Designing an antibody Fv against a DUF3127 domain

How does an antibody recognize a surface where opposite charges sit side by side? This site, on a DUF3127 domain-containing protein from Bacteroidota, has a short helix rich in aspartate, flanked by basic side chains and an exposed tryptophan. Burying a charge costs hydration, and a partner that suits one residue may repel its neighbor.

Target: MEIEGSVKLIFETQTFNSGFQKREFVITTKEQYPQDIKFELVKDRIDLVDAYNPGDDLKVHFNIRGNEYNGKYFVNLQAWRIEAIAPQAAEPVDFGSAGLPEEPPMADDGAEDDLPF

Starting Fv: VH: EVQLQESGPSLVKPSQTLSLTCSVTGDPKRLIHLSWIRKFPGNKLEYMGYISLKDNTNYHPSLKSRISITRDTSKNQYYLQLNSVTTEDTATYYCASYFQLVWGAGTTVTVSS VL: DIVLTQSPATLSVTPGDSVSLSCRASQSIEFFLHWYQQKSHESPRLLIKYASESASGIPSRFSGSGSGTDFTLSINSVETEDFGMYFCQQHEDIPSTFGGGTKLEIK

Here is the predicted structure of the unmutated complex.
């Protein structure tokens, strides 16, 4: 599946006890009702987003990942490829990469880590 | 497009350190990970490891004790060091972009007395 | 490590024949499989990425198919420049691994 948008936020890499690494980023879609959509990157793909900055337009290729935990069902969007989109109009001021506090690594419980940012 | 070119010695003596350079031209900003791959006599390919834009490295476990991948961003160059080489390290060495799947021309290194 | 098994090891054909090369993974790699051609004294040339997507500038006679554990590279009407080695590579899990290769040679 694919979706286009502008980078809003890029979070730091989370490392779990097993050595598994996860990283999250958010895009804002360019539809009439813009949506802030969070994606997860895993394994060696955690660095795909390093080529981009807040405000950059990109296409995200992703899979929908569903999980069940204690009778609760969760959905994550797992990105696996990111592509740049042709140059856009003037960008807003880039506050997204500056001043954001570093968050601690999240617990190794993927069923409950889909919080909006 | 990114372009990659390996350089370094073609002959290294056993127990020495093999040192290779990968020069990057074209569009280096989109080179997220630079990786090293080698092809042994007999056409076996081995993935050696990569370095990220943040200088984080990931090495093949069998090489972890003797491999080092580094870079110099001011020169757009990436470096492979392989310590304590033996004749079994004789191979053609390639640098490649990990995600763009672009390969350099390769450089053949013989480890021999 | 994920093992990729390519078959056959050698495939002898006449120009104009159509062929299929197999790559089998030891566990699911979804669609994270790439195909390369390598001729003598040359670097690998990317043919197919992500199981079925043609790389830039690759002739349409090359196509890829499969997902999970079983993957196929198809060459319709082999041309004389197609002879050489063919490798598959997986990028689903660390470390990335390669198949042992298939040699395509003139009969």
């Amino acid at each position: 599946m694919e979706i286009e948008g502008s980078v809003k936020l890029i979070f730091e890499t989370q490392t779990f006890n097993s050595g598994f690494q996860k990283r999250e980023f958010v895009i804002t879609t360019k539809e009439q009702y813009p949506q802030d959509i969070k994606f997860e990157l895993v394994k060696d793909r955690i660095d795909l987003v390093d080529a981009y900055n807040p405000g950059d337009d990109l296409k995200v290729h992703f899979n929908i990942r569903g999980n069940e935990y204690n009778g609760k069902y969760f959905v994550n969007l797992q990105a696996w490829r990111i592509e740049a989109i042709a140059p856009q109009a003037a960008e807003p001021v880039d506050f997204g990469s500056a001043g954001l506090p570093e968050e601690p690594p999240m617990a190794d419980d993927g069923a409950e880590d889909d919080l909006p940012f | 497009e990114v372009q990659l070119q390996e350089s370094g010695p073609s002959l290294v003596k056993p127990s020495q350190t093999l040192s290779l350079t990968c020069s990057v031209t074209g569009d280096p900003k989109r080179l997220i990970h630079l990786s090293w791959i080698r092809k042994f006599p007999g056409n076996k390919l081995e993935y050696m490891g990569y370095i990220s834009l943040k200088d984080n490295t990931n090495y093949h476990p069998s090489l972890k004790s003797r491999i080092s991948i580094t870079r110099d961003t001011s020169k757009n160059q990436y470096y492979l060091q392989l310590n304590s080489v033996t004749t079994e390290d004789t191979a053609t060495y390639y640098c490649a972009s990990y995600f763009q799947l672009v390969w350099g021309a390769g450089t053949t290194v013989t480890v021999s007395s | 490590d994920i093992v990729l098994t390519q078959s056959p090891a050698t495939l002898s054909v006449t120009p104009g024949d159509s062929v299929s090369l197999s790559c089998r993974a030891s566990q699911s790699i979804e669609f994270f499989l790439h195909w390369y051609q390598q001729k003598s004294h040359e670097s690998p040339r990317l043919l197919i990425k992500y199981a079925s997507e043609s790389a830039s500038g690759i002739p349409s006679r090359f196509s890829g198919s499969g997902s999970g554990t079983d993957f196929t590279l198809s060459i319709n009407s082999v041309e004389t420049e197609d002879f050489g080695m063919y490798f598959c590579q997986q990028h689903e899990d660390i470390p990335s691994t390669f198949g042992g290769g298939t040699k395509l040679e003139i009969k």

H: and L: mark the binder's heavy and light chains, and target residues have no prefix. Numbering is sequential along each chain. Every structure and outcome here is computed, and none is confirmed by experiment. Each design is built on, and compared with, the running best, initially the starting Fv.

1. H:I32L + L:E92T + L:D93N scores far below the running best. H:I32, in CDR-H1, rests against D47, L48 and A51 on the helix, while leucine finds no lasting contact. In CDR-L3, neutral side chains replace the acids that pair with K43, and the binder shifts. Both the lost fit and the lost charge may matter.

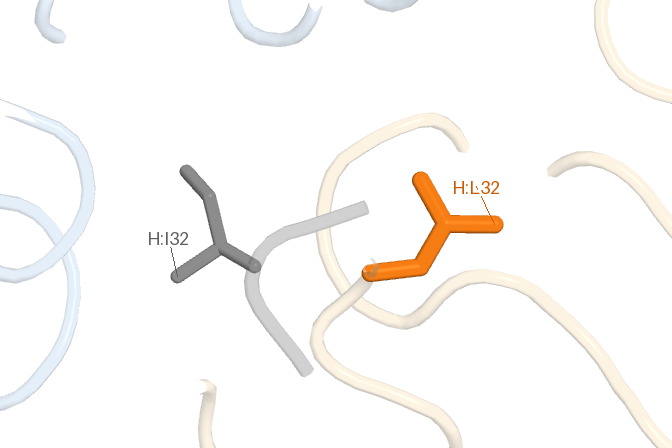
H:I32L, with no target residue near enough to draw; close-ups show old side chains in gray, new ones in orange and the target in blue. Each close-up shows one of several predicted models, with close polar atoms joined by dashes; a bond that most other predictions lack is treated as absent in the text.

2. H:H33N + L:Y50L + L:D93V is predicted to be severely damaging. Originally, H:H33 hydrogen-bonds to D47, L:Y50 lies against W80 and R81, and L:D93 pairs with K43. The variant has no reliable placement, so we cannot tell which loss counts most.

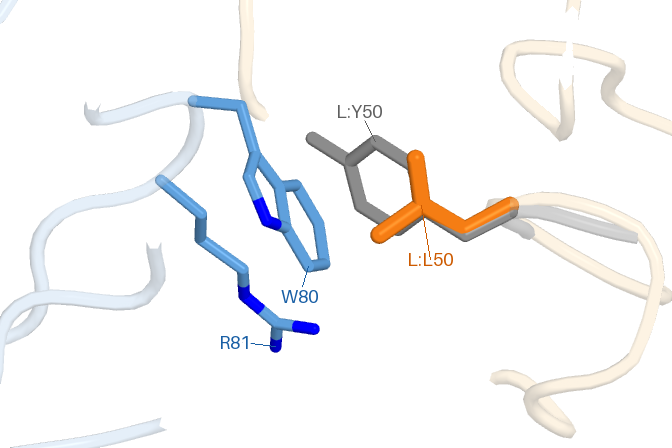
L:Y50L overlaid on the earlier pose, with target W80 and R81.

3. H:L53I + H:Y98L + L:D93P ranks worse. Isoleucine still touches D50, but leucine in CDR-H3 cannot supply the tyrosine's hydrogen bond to D44, and proline gives up the K43 salt bridge. The binder moves and forms other salt bridges, which apparently do not compensate.

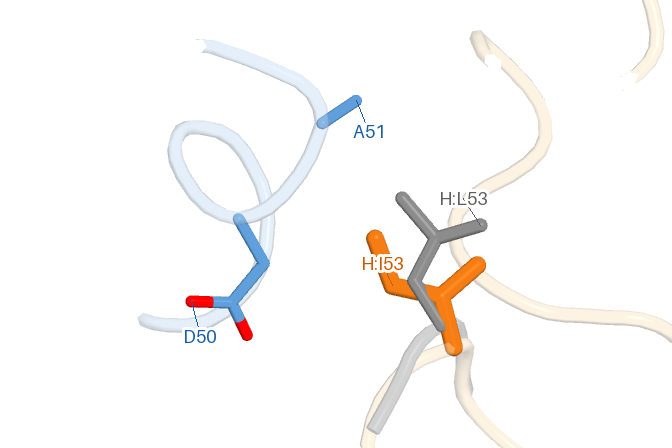
H:L53I beside target D50 and A51.

4. With H:F99Q + L:F32N, predicted affinity is much lower. Both phenylalanines lie against R45, with H:F99 also reaching L48 and L:F32 reaching W80. Glutamine keeps only L48, and asparagine just grazes its partners as the pose changes. Aromatic faces suit arginine's flat guanidinium group, which probably makes these polar replacements poor substitutes.

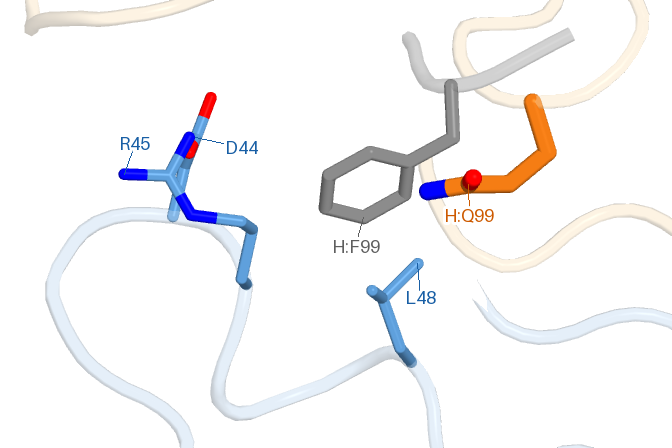
H:F99Q with target D44, R45 and L48.

5. H:K54W + L:E30Q also ranks far worse. The mutations remove salt bridges at opposite ends of the site, from H:K54 to D50 and from L:E30 to R65. Tryptophan adds bulk too, but without a dependable model of the complex, any clash is conjecture.

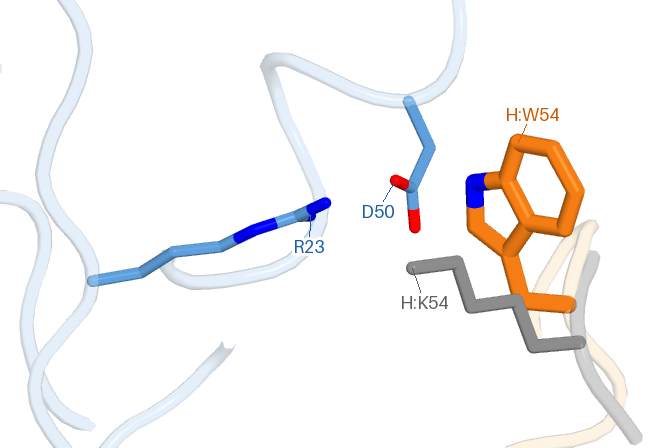
H:K54W overlaid on the earlier pose, with target R23 and D50.

6. H:L53E + L:E30Q is expected to hurt. Leucine in CDR-H2 sits against D50, whereas glutamate hardly touches it, perhaps because the acids repel. Glutamine cannot keep the salt bridge to R65, and in the shifted pose L:F32 leaves R45.

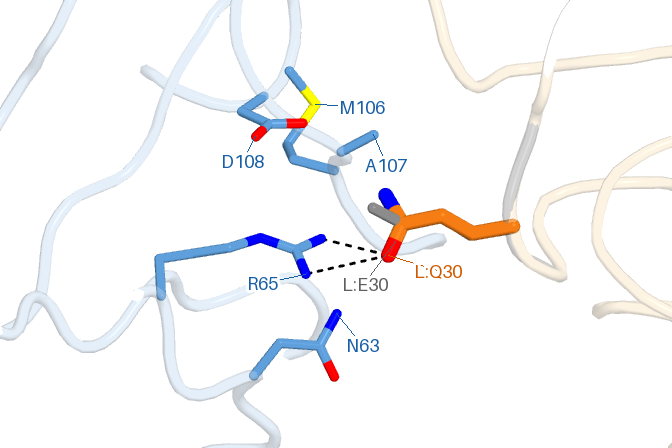
L:E30Q with target N63, R65 and M106 to D108.

7. H:L53S + H:Y98F + L:E92Q scores below the running best. Serine gains a hydrogen bond to D50, but phenylalanine lacks the hydroxyl to bond with D44. Glutamine loses both the K43 salt bridge and a backbone hydrogen bond to R45, and the binder shifts. The new bond seems a poor trade.

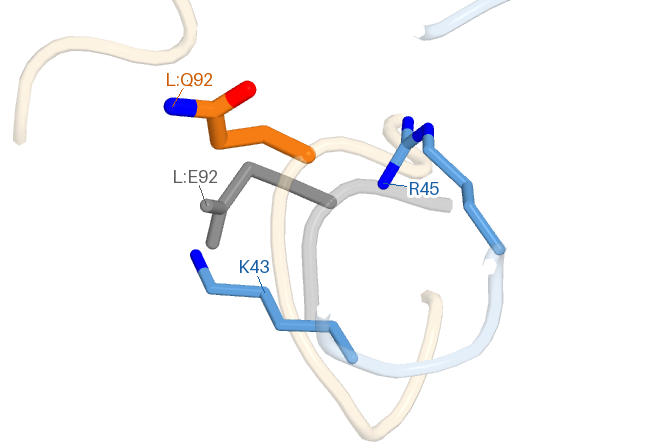
L:E92Q beside target K43 and R45.

8. H:Y98W + L:F31G is predicted to be tolerated, with little change. Tryptophan gives up the D44 hydrogen bond but lies against both D44 and R45 in an adjusted pose, so its broad ring may compensate. Glycine abandons N63 and W80, suggesting that the ring of L:F31 is dispensable. The running best stays.

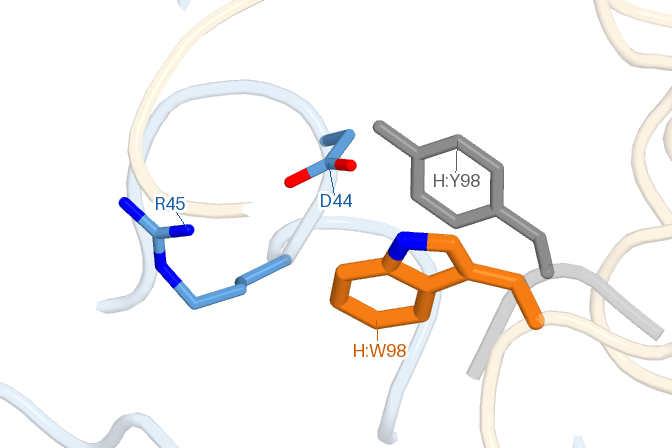
H:Y98W with target D44 and R45.

9. H:K29R + L:F31N + L:E92D ranks about the same and is not kept. H:K29 only brushes A51, and arginine makes no stable contact. Asparagine loses most of the packing of L:F31, again at no evident cost. Aspartate keeps the K43 salt bridge and adds one to R45, suggesting that charge matters more than length at L:92.

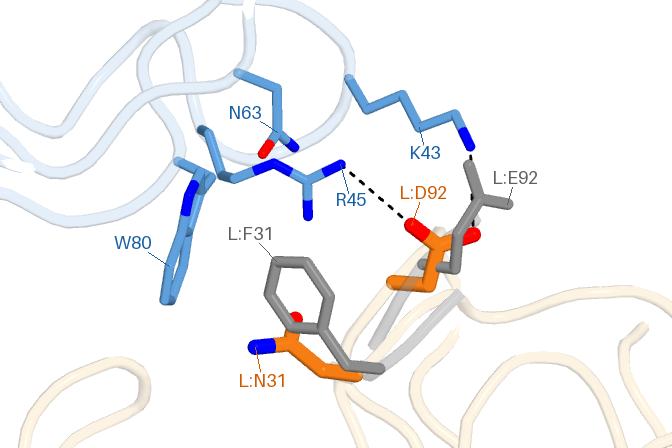
L:E92D and L:F31N with target K43, R45, N63 and W80.

10. Predicted affinity falls steeply with H:L53Y + L:E53Y. A larger ring replaces the leucine against D50, and CDR-L2 loses the acid that pairs with R81. No credible pose emerges, leaving crowding and lost charge as possible causes.

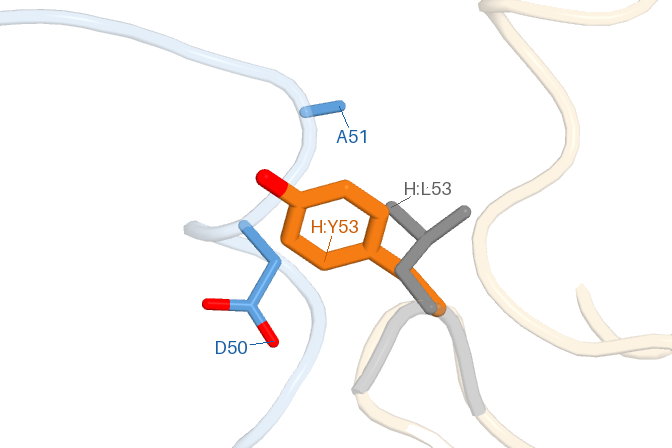
H:L53Y overlaid on the earlier pose, with target D50 and A51.

11. L:F32G + L:D93T scores far below the running best. Glycine removes the ring against R45 and W80, and threonine removes a charge facing K43. The variant's placement is uncertain, but the contrast with design 8 suggests that L:F32 matters more than its neighbor L:F31.

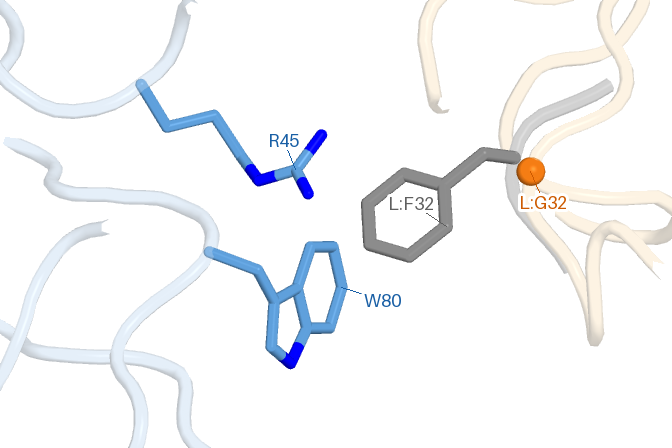
L:F32G overlaid on the earlier pose, with target R45 and W80.

12. H:S52A + H:L53F ranks worse. Alanine, like serine, only skims D47, and phenylalanine still meets D50, so these contacts explain little. Nearby, however, H:I32 loses D47 and L48, hinting that the altered CDR-H2 disturbs the fit of CDR-H1.

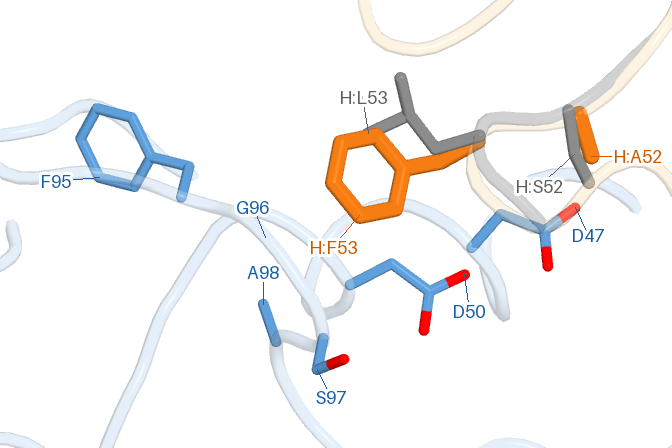
H:L53F and H:S52A with target D47, D50 and F95 to A98.

13. H:R30H + H:N56K + L:H91D is predicted to be advantageous. H:R30 scarcely reaches A84, while histidine settles against Y52. Lysine turns an idle CDR-H2 position into a salt bridge with D47. Aspartate keeps the backbone hydrogen bond to R45 and adds a salt bridge to it, although L:E92 loses its own backbone bond there. Better charge matching plausibly helps, but no mutation is tested alone. All three enter the new running best.

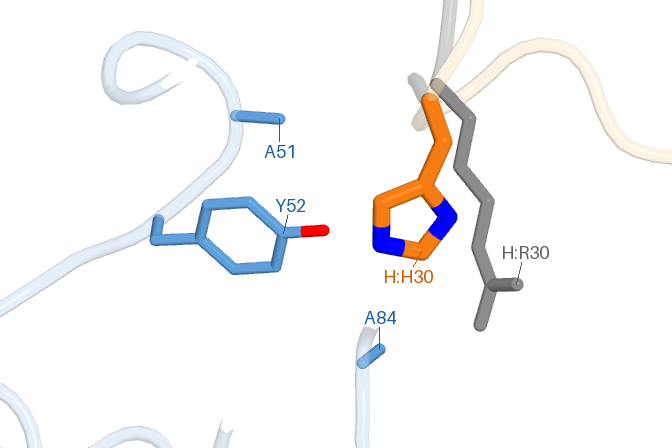
H:R30H with target A51, Y52 and A84.

14. H:K54N + L:E30D scores below this new running best. Lysine here rests against D50, which the shorter, neutral asparagine barely reaches. Aspartate preserves the R65 salt bridge, so the lost lysine contact is the more visible explanation, though a shorter acid could also carry a cost.

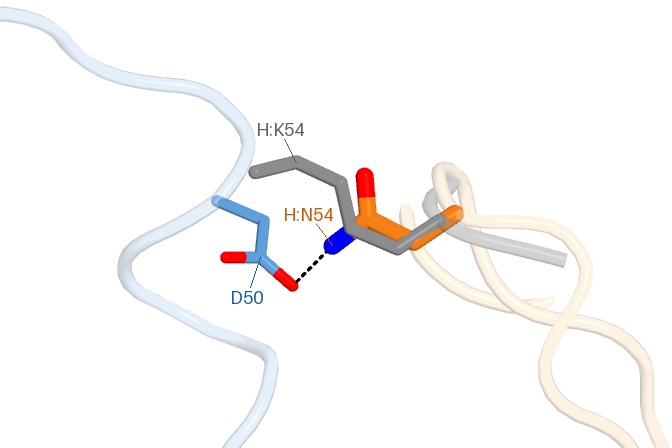
H:K54N beside target D50.

15. H:Y50M + L:D91F is expected to hurt. Methionine loses the tyrosine's contact with D44. Phenylalanine retains the backbone hydrogen bond to R45 but cannot form the salt bridge, and L:D93 loses its pairing with K43 too. This fits a preference for an acid at L:91, without isolating it.

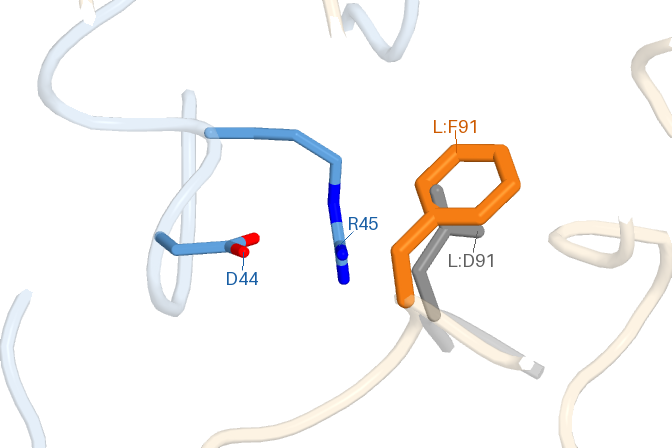
L:D91F with target D44 and R45.

16. With H:Y98R + L:I94L, predicted affinity is higher. Arginine replaces the hydrogen bond to D44 with a salt bridge, despite bringing positive charge near R45. The acid at L:91 may soften that repulsion. Leucine stays against D44 but lets go of K43. The new charge pair is the likelier benefit, though the mutations are not separated, and both are kept.

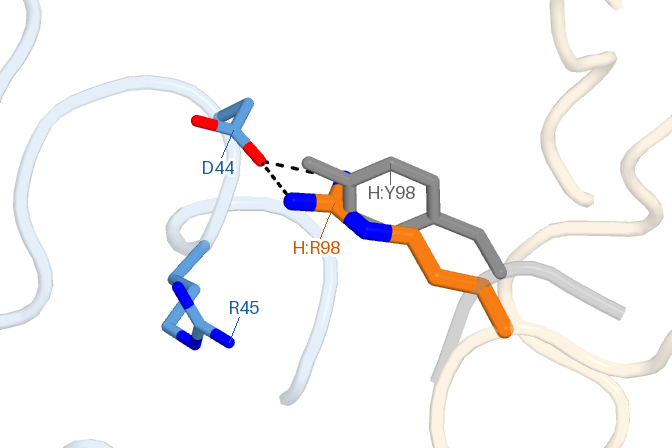
H:Y98R with target D44 and R45.

Design 16 is the best overall, carrying H:R30H + H:N56K + H:Y98R + L:H91D + L:I94L. It ranks far better than the start, and its interface is predicted with confidence.

Final Fv: VH: EVQLQESGPSLVKPSQTLSLTCSVTGDPKHLIHLSWIRKFPGNKLEYMGYISLKDKTNYHPSLKSRISITRDTSKNQYYLQLNSVTTEDTATYYCASRFQLVWGAGTTVTVSS VL: DIVLTQSPATLSVTPGDSVSLSCRASQSIEFFLHWYQQKSHESPRLLIKYASESASGIPSRFSGSGSGTDFTLSINSVETEDFGMYFCQQDEDLPSTFGGGTKLEIK

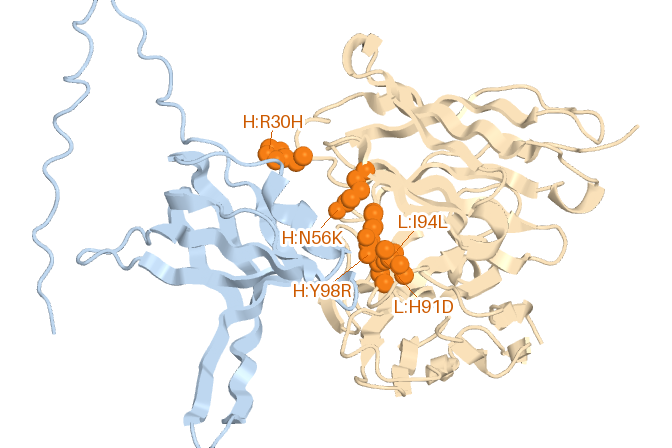
The final complex, with the target in pale blue, the binder in pale orange and the mutated side chains as orange spheres.

So what does this target want? The predictions favor matching its charges locally, bearing in mind that every design changes several residues together. The heavy chain offers bases to the acidic helix: H:R98 to D44, H:K56 to D47 and H:K54 to D50, with H:H33 also hydrogen-bonding to D47. The light chain offers acids to the basic residues: L:D91 to R45, L:E92 and L:D93 to K43, L:E30 to R65 and L:E53 to R81.

Among those charges, the predictions favor aromatic rings at H:F99 and L:F32 against R45, and at L:Y50 against W80 and R81. Along the helix they favor the aliphatic H:I32 and H:L53, with H:H30 reaching A51, Y52 and A84. L:31 appears permissive, and L:92 accepts either acid. The changes to avoid are those that recur in lower-ranking designs: neutralizing the acids facing K43 or R65, shrinking the rings around R45, replacing H:L53 or H:K54, and leaving H:98 with little hold on D44.